How does a nanobody grip a surface where charged and oily side chains lie side by side? The target, a BolA family transcriptional regulator from Pseudomonadota, offers a patch of helices and loops that mixes the two, and covering its hydrocarbon risks stripping water from its charges. Every structure here is modelled, so every effect on binding is a prediction rather than a measurement.

Target sequence, possibly one domain of the protein: MNNDKLISEVKELLSKRFNTTRIEIIDDSENHVGHSGNSGGAHLNLEIVSVDFEGLSRVERHKFIYKCLDGFIPVKIHALKVLALSPSEL

Starting nanobody: EVQLVESGGGLVQAGGSLRLSCVASGITVSEVVLAWYRQPPGNERDWVATINGGKTYYADSVKGRFTVSRDNAKNTLYLQMNSLEPEDTATYYCWDLNNAIWGQGTLVTVSS

This is the structural model for those sequences.
């Protein structure tokens, strides 16, 4: 299953919402074919670095990211693993 | 409707000080994550400082010179800028991370 268009849309949305210096998305859907891949939803691993995350806890960062992507979750994105970092944490 | 209105910009000589204000309406400044950004002429907007839950965070380029604070009674965010350098010349913006809202900006010009 090719999720390149979905990944591009997610990257575009996140980069419009947050001041990002890096966004990487890995499509992990093939490792979940036996459970959720047949349902059509993607399994994505997101790494995002943003100055907007300076001073935010991990819970706060996840909350803002999930809210930003609420039009995609849970249907288009069935599972999302998030690594959200500030530049000072690199 | 959320609005952020910056003021206090102007022309100042190197080594001088300015205090910028960001008056908020439609939010309570103590309940959101607020930040200062700046845009030098012809350049991208750069992060300056953030205030969240009474804690403050600063870009390396301004640490020790700039202080962010707020006055909850006036619903206002401040940026105290000391030891100003020509490199600090920029339009300064207030940013509400929770609502994704920018102010209009206030211009700071630091002459050498």
């Amino acid at each position: 299953m090719n999720n390149d268009k979905l990944i591009s849309e997610v990257k575009e949305l996140l980069s419009k919402r947050f001041n990002t210096t890096r966004i990487e998305i890995i499509d992990d859907s093939e490792n979940h074919v036996g459970h959720s891949g047949n349902s059509g939803g993607a399994h994505l691993n997101l790494e995002i670095v943003s100055v907007d995350f300076e001073g935010l806890s991990r819970v706060e960062r996840h909350k803002f990211i999930y809210k930003c992507l609420d039009g995609f979750i849970p249907v288009k994105i069935h599972a999302l693993k998030v690594l959200a970092l500030s530049p000072s944490e690199l | 409707e959320v609005q952020l209105v910056e003021s206090g910009g102007g022309l100042v000589q190197a080594g001088g000080s300015l205090r910028l204000s960001c008056v908020a309406s439609g939010i309570t400044v103590s309940e959101v994550v607020l930040a200062w950004y700046r845009q030098p002429p012809g350049n991208e907007r750069d992060w300056v400082a953030t205030i969240n839950g009474g804690k403050t965070y600063y870009a390396d380029s301004v640490k020790g010179r700039f202080t962010v604070s707020r006055d909850n009674a006036k619903n206002t965010l401040y940026l105290q800028m000391n030891s100003l350098e020509p490199e600090d010349t920029a339009t300064y913006y207030c940013w509400d991370l929770n609502n994704a809202i920018w102010g209009q900006g206030t211009l700071v010009t630091v002459s050498s």

Numbering runs sequentially along each chain, not by an antibody scheme. The target's site comprises R17, V51, D52, E60, F64 and K67 in helices, and N19, E54, G55 and L56 in loops. Each mutation is made in the nanobody and judged against the working design, the best one so far.

## Design 1: L97G

Q: L97, in CDR3, lies against target F18, D52, L56 and F64, and its backbone hydrogen-bonds to target R17. Is the predicted effect of L97G on affinity positive, negative or null?

A: Strongly negative. No reliable complex emerges. Glycine probably removes a central hydrophobic contact and loosens the loop as well. L97 stays.

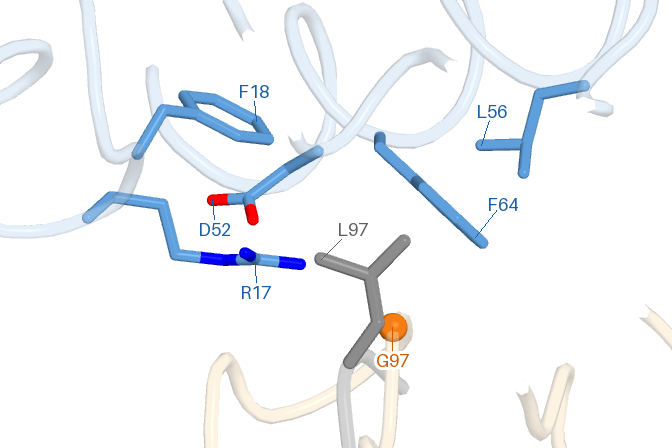
L97G beside target R17, F18, D52, L56 and F64, with the old side chain gray, the new one orange and target residues blue. Each close-up shows one of several predicted models, with close polar atoms joined by dashes; the text counts only contacts that most of the models share.

## Design 2: T50P

Q: T50, in CDR2, only grazes target E54. Claim: the T50P variant is a better predicted binder than the working design. Agree or disagree?

A: Disagree; it is predicted to bind worse, and its placement is uncertain. Proline lacks a backbone NH and may distort the strand here, so T50 remains.

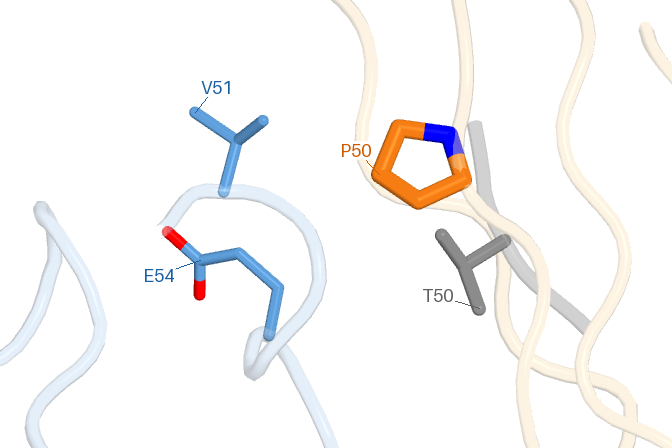
T50P with target V51 and E54.

## Design 3: Y57S

Q: Y57, in CDR2, rests on target G55. What is Y57S likely to do to predicted binding?

A: Likely enhance it, and Y57S enters the working design. Serine scarcely reaches G55, while the nanobody's W95 now packs against target D52. Shedding the bulky ring may let the rest of the interface settle.

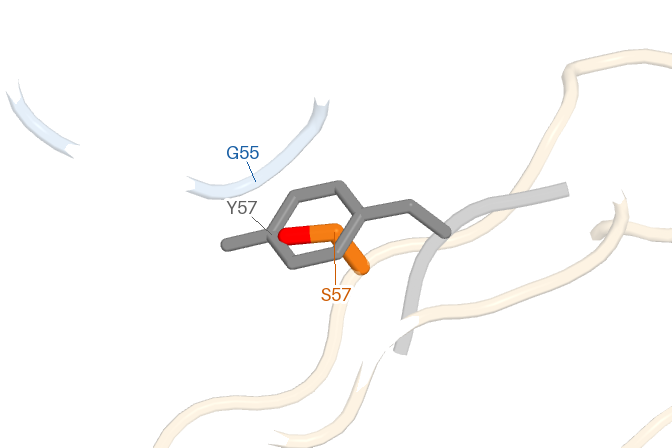
Y57S next to target G55.

## Design 4: L97M

Q: L97 bonds through its backbone to target R17 and contacts F18, D52, L56 and F64. Does L97M confer improved recognition of the target in the model?

A: No, predicted recognition worsens, and leucine is kept. Methionine retains those contacts and reaches target F53, but the nanobody's W95 loses its hydrogen bond to target D52. The longer, more flexible chain may fit less snugly despite touching more.

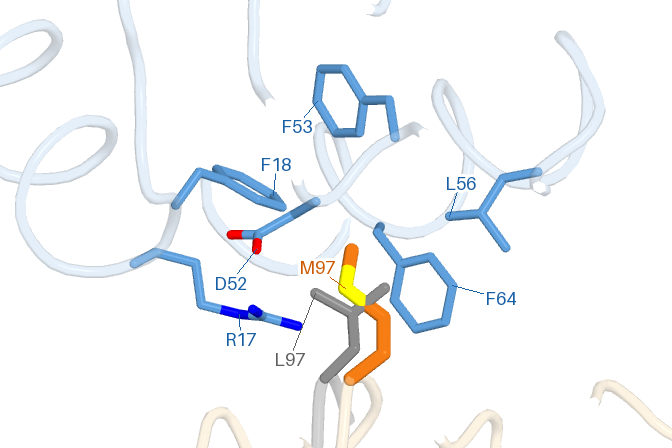
L97M among target R17, F18, D52, F53, L56 and F64.

## Design 5: L97Y

Q: L97 sits among target F18, D52, L56 and F64, with a backbone bond to R17. Is the computed effect of L97Y on affinity positive, negative or null?

A: Negative, by a wide margin, so L97 stays. The modelled partners find no convincing arrangement. A rigid ring tipped with a hydroxyl is probably hard to accommodate in leucine's space.

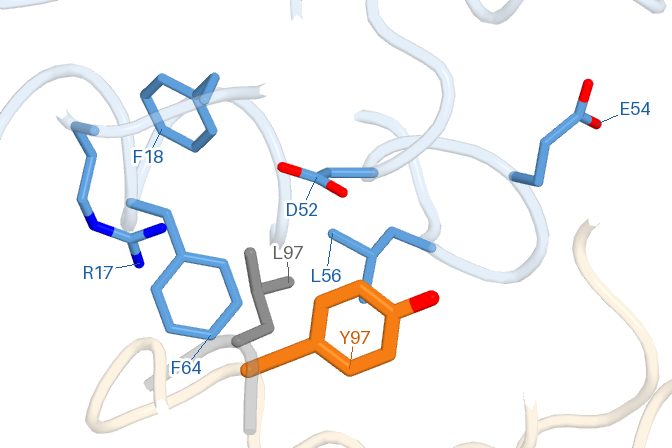
L97Y with target R17, F18, D52, E54, L56 and F64.

## Design 6: N98S

Q: In the working design, N98 of CDR3 touches target F64 and makes a backbone hydrogen bond to target R17. Claim: N98S improves predicted binding. Agree or disagree?

A: Agree, it is expected to bind better, and N98S is carried forward. Serine keeps the F64 contact but not the R17 bond. The nanobody also loses Y37's packing on target V51, L97's on F18, and W95's hydrogen bond to D52. These losses do not explain the gain; perhaps a smaller residue suits the loop.

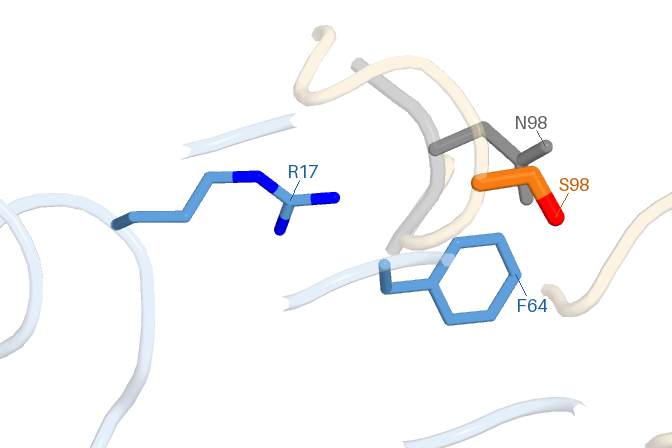
N98S near target R17 and F64.

## Design 7: S57R

Q: The nanobody's S57 now lies against target E54. What is S57R likely to do to modelled binding?

A: Likely diminish it sharply, so serine remains. Arginine touches target E54 and G55 but forms no salt bridge. As with tyrosine, bulk seems to be a burden here, even with an opposite charge nearby.

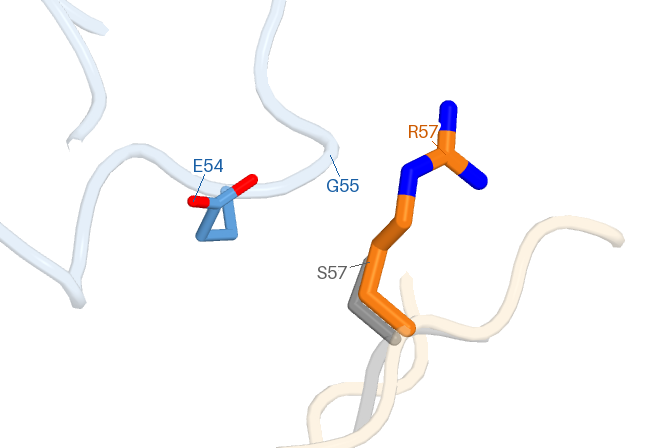
S57R alongside target E54 and G55.

## Design 8: S98V

Q: S98 contacts target F64. Does S98V confer improved predicted recognition?

A: No, recognition is predicted to be much worse, and the complex cannot be placed with confidence. Valine might seem a natural partner for phenylalanine, but its branching next to the backbone may strain CDR3. S98 stays.

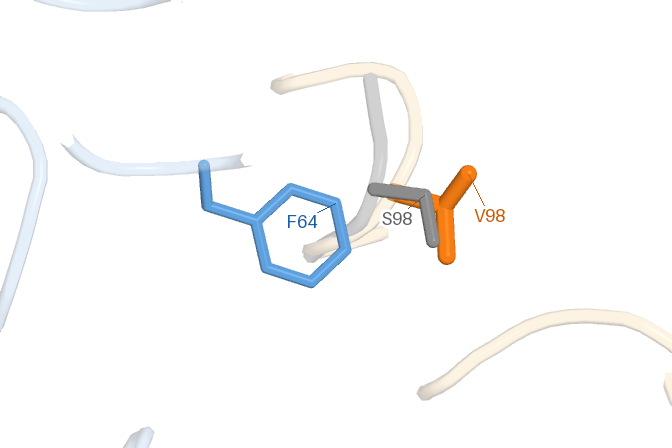
S98V beside target F64.

## Design 9: A100K

Q: A100, in CDR3, packs against target R17. Is the predicted effect of A100K on affinity positive, negative or null?

A: Markedly negative, and the mutation is dropped. No dependable binding geometry appears. Lysine would bring a long, positively charged chain up to an arginine, so repulsion or crowding is plausible.

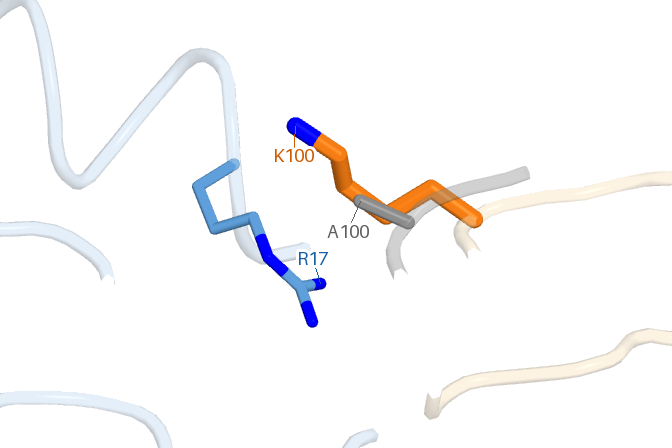
A100K near target R17.

## Design 10: L97Y

Q: With serine at 98, L97 touches target D52 and F64 and keeps its backbone bond to R17. Claim: in this setting, L97Y is a better predicted binder than the working design. Agree or disagree?

A: Disagree; it is expected to bind far worse, and again no settled complex results. Changing the neighbor apparently does nothing to accommodate tyrosine, and L97 is retained.

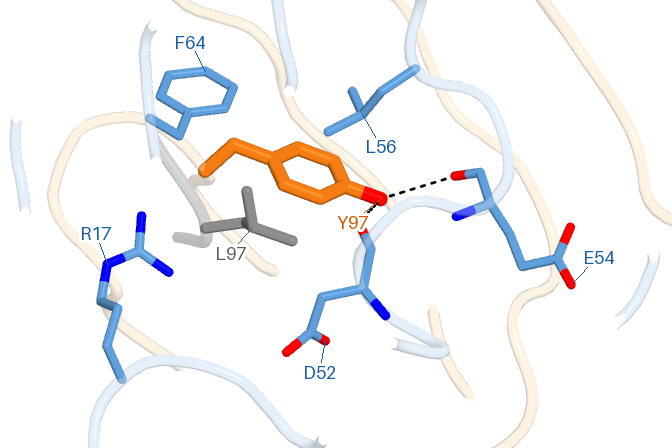
L97Y amid target R17, D52, E54, L56 and F64.

## Design 11: A100N

Q: A100 offers its methyl group to target R17. What is A100N likely to do to computed binding?

A: Likely enhance it, and A100N joins the working design. Asparagine also packs on R17, while the nanobody's Y37 stops packing on target N19. A neutral amide may suit arginine's polar surroundings, though no new hydrogen bond at 100 accounts for the gain.

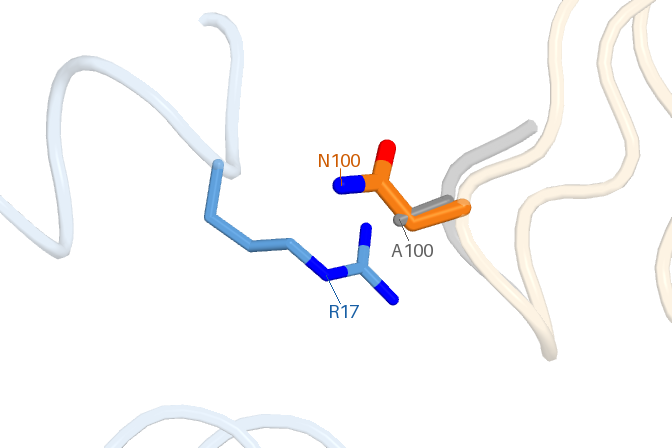
A100N against target R17.

## Design 12: S57T

Q: The nanobody's S57 rests on target E54. Does S57T confer improved recognition in the model?

A: No; predicted recognition is essentially unaffected, so serine stays. Threonine makes the same E54 contact. An extra methyl seems tolerable where tyrosine and arginine are too large.

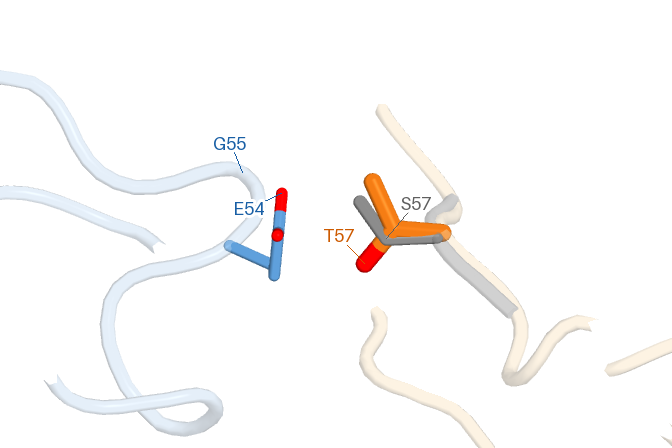
S57T with target E54 and G55.

## Design 13: L97R

Q: L97 contacts target D52 and F64, its backbone bonded to R17. Is the expected effect of L97R on affinity positive, negative or null?

A: Heavily negative, and leucine remains. Arginine keeps the backbone bond and touches target F18 and F64, but leaves D52 and brings its charge close to R17. The nanobody's V33 also loses target L56. Like-charge repulsion in a partly oily spot is a likely cause.

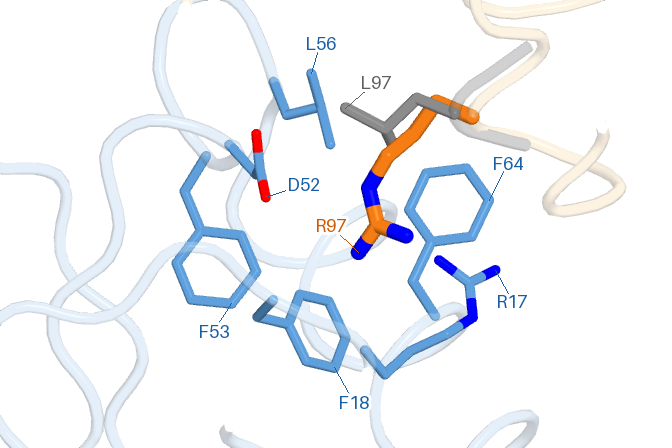
L97R among target R17, F18, D52, F53, L56 and F64.

## Design 14: S98I

Q: S98 lies against target F64. Claim: the S98I variant is predicted to bind better than the working design. Agree or disagree?

A: Disagree; its predicted binding is far worse, so S98 is kept. Isoleucine still touches F64, but the nanobody's V33 comes away from target L56. Like valine, isoleucine branches at the beta carbon, which this loop appears to tolerate poorly.

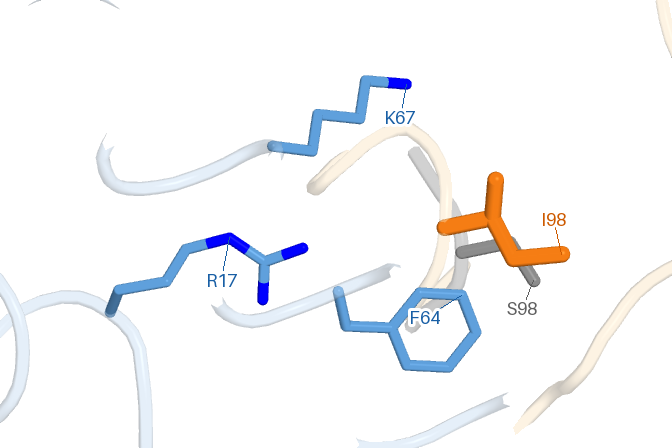
S98I with target R17, F64 and K67.

## Design 15: S98L

Q: S98 meets the target at F64. What is S98L likely to do to predicted binding?

A: Likely diminish it, and serine stays. Leucine touches F64 and regains the backbone bond to target R17, yet V33 again loses target L56. The cost is smaller than for valine or isoleucine, suggesting that hydrophobic bulk hurts here and beta branching adds to the penalty.

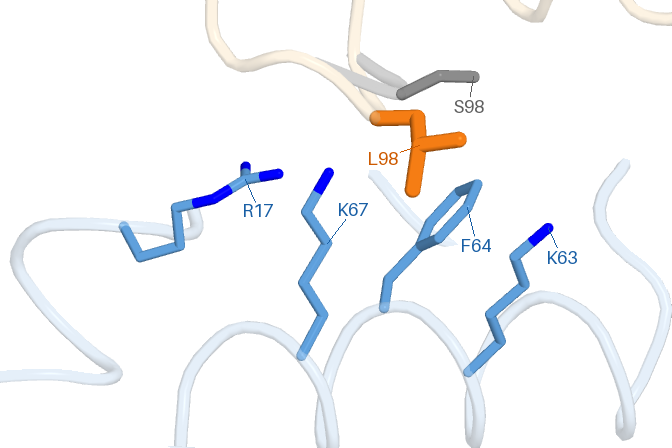
S98L near target R17, K63, F64 and K67.

## Design 16: N100E

Q: N100 packs on target R17. Does N100E confer improved modelled recognition of the target?

A: No, predicted recognition worsens greatly, and N100 remains. Glutamate keeps the packing and forms a salt bridge with R17, but the nanobody's W95 loses its contact with target D52. The bridge may not repay that disturbance or the water stripped from the charges. Long charged residues of both signs fare badly at 100.

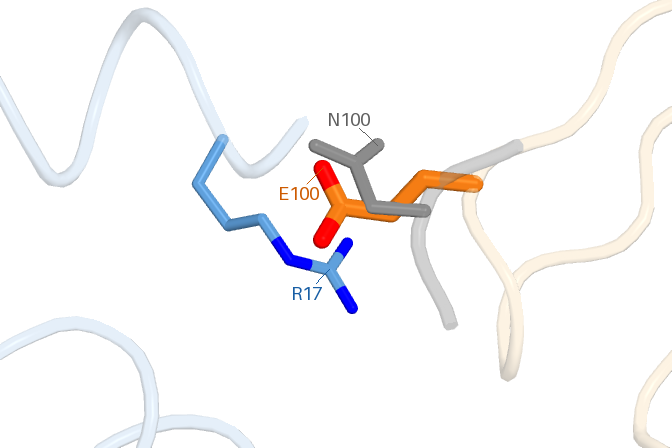
N100E beside target R17.

## Design 17: L97F

Q: L97 packs against target D52 and F64 and hydrogen-bonds through its backbone to R17. Is the computed effect of L97F on affinity positive, negative or null?

A: Negative, so L97 stays. Phenylalanine preserves these contacts and adds target F18 and L56, so lost contacts are not the explanation. As with methionine, shape may matter more than reach. Tyrosine's heavier penalty suggests that its hydroxyl is an added liability.

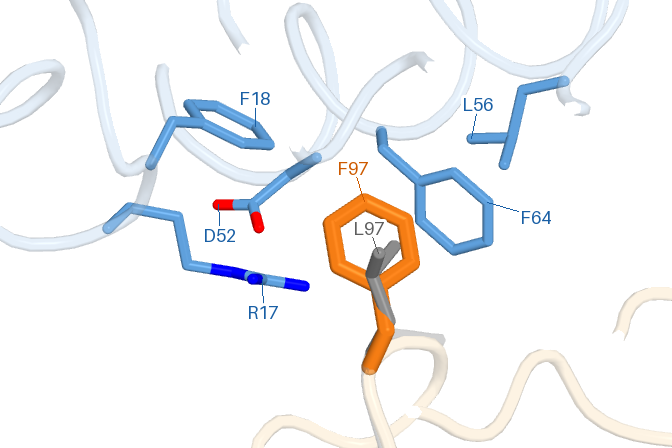
L97F among target R17, F18, D52, L56 and F64.

## Design 18: T50W

Q: T50 just brushes target E54. Claim: T50W gives a better predicted binder than the working design. Agree or disagree?

A: Disagree; it is expected to bind much worse, with no trustworthy model of the complex. The large indole probably crowds the interface. Together with proline, it suggests that even a lightly touching residue can be hard to replace. T50 is kept.

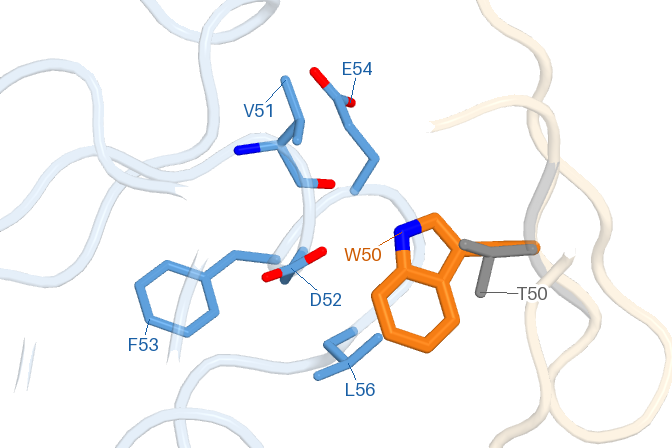
T50W laid onto the working design's pose, with target V51, D52, F53, E54 and L56.

## Design 19: W95T

Q: W95, at the base of CDR3, packs against target D52. What is W95T likely to do to predicted binding?

A: Likely diminish it severely, so W95 remains. The model gives no clear docking position. Threonine probably cannot replace the broad ring, either against D52 or as a support for CDR3.

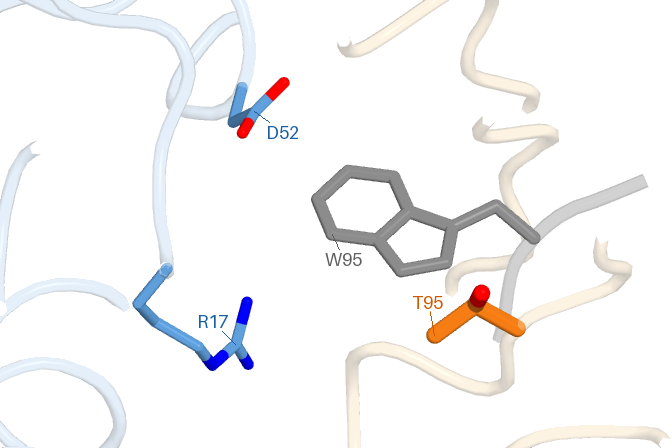
W95T with target R17 and D52.

## What the target wants

The best design carries Y57S, N98S and A100N. It is predicted to bind far better than the starting nanobody, and its interface is modelled with confidence.

Final nanobody: EVQLVESGGGLVQAGGSLRLSCVASGITVSEVVLAWYRQPPGNERDWVATINGGKTSYADSVKGRFTVSRDNAKNTLYLQMNSLEPEDTATYYCWDLSNNIWGQGTLVTVSS

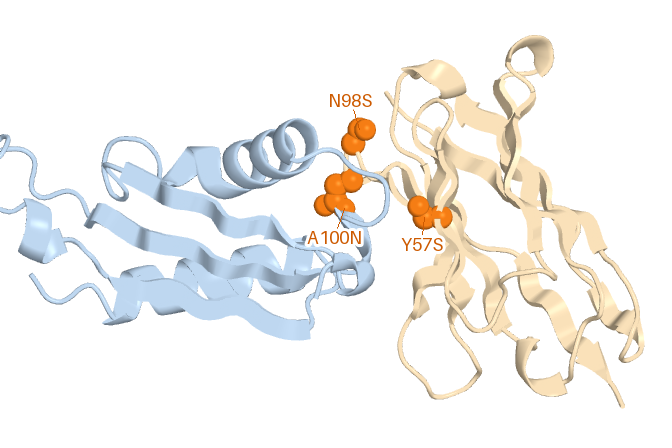
The final complex, with the target pale blue, the nanobody pale orange and the side chains that differ from the start as orange spheres.

The predictions favor a hydrophobic center in CDR3. W95 packs on target D52, while L97 meets target D52 and F64 and bonds through its backbone to R17. Leucine outperforms every smaller, longer, aromatic or charged replacement tried.

Several unmutated nanobody residues complete the modelled interface, though their importance is untested. V33 packs on target L56 and F64, and W47 on target V51 and E54. Y37 hydrogen-bonds to target N19 and D52, and N52 to target E60 and the backbone of G55.

Around that center, the predictions favor small, neutral, polar side chains: serine or threonine at 57 against target E54, serine at 98 against F64, and asparagine at 100 against R17, with threonine left at 50. They disfavor proline or tryptophan at 50, bulk at 57, aliphatic residues at 98 (especially beta-branched ones), shrinking W95, and every charge tried at 57, 97 and 100. On this surface, an added contact or salt bridge appears to be worth less than a good fit.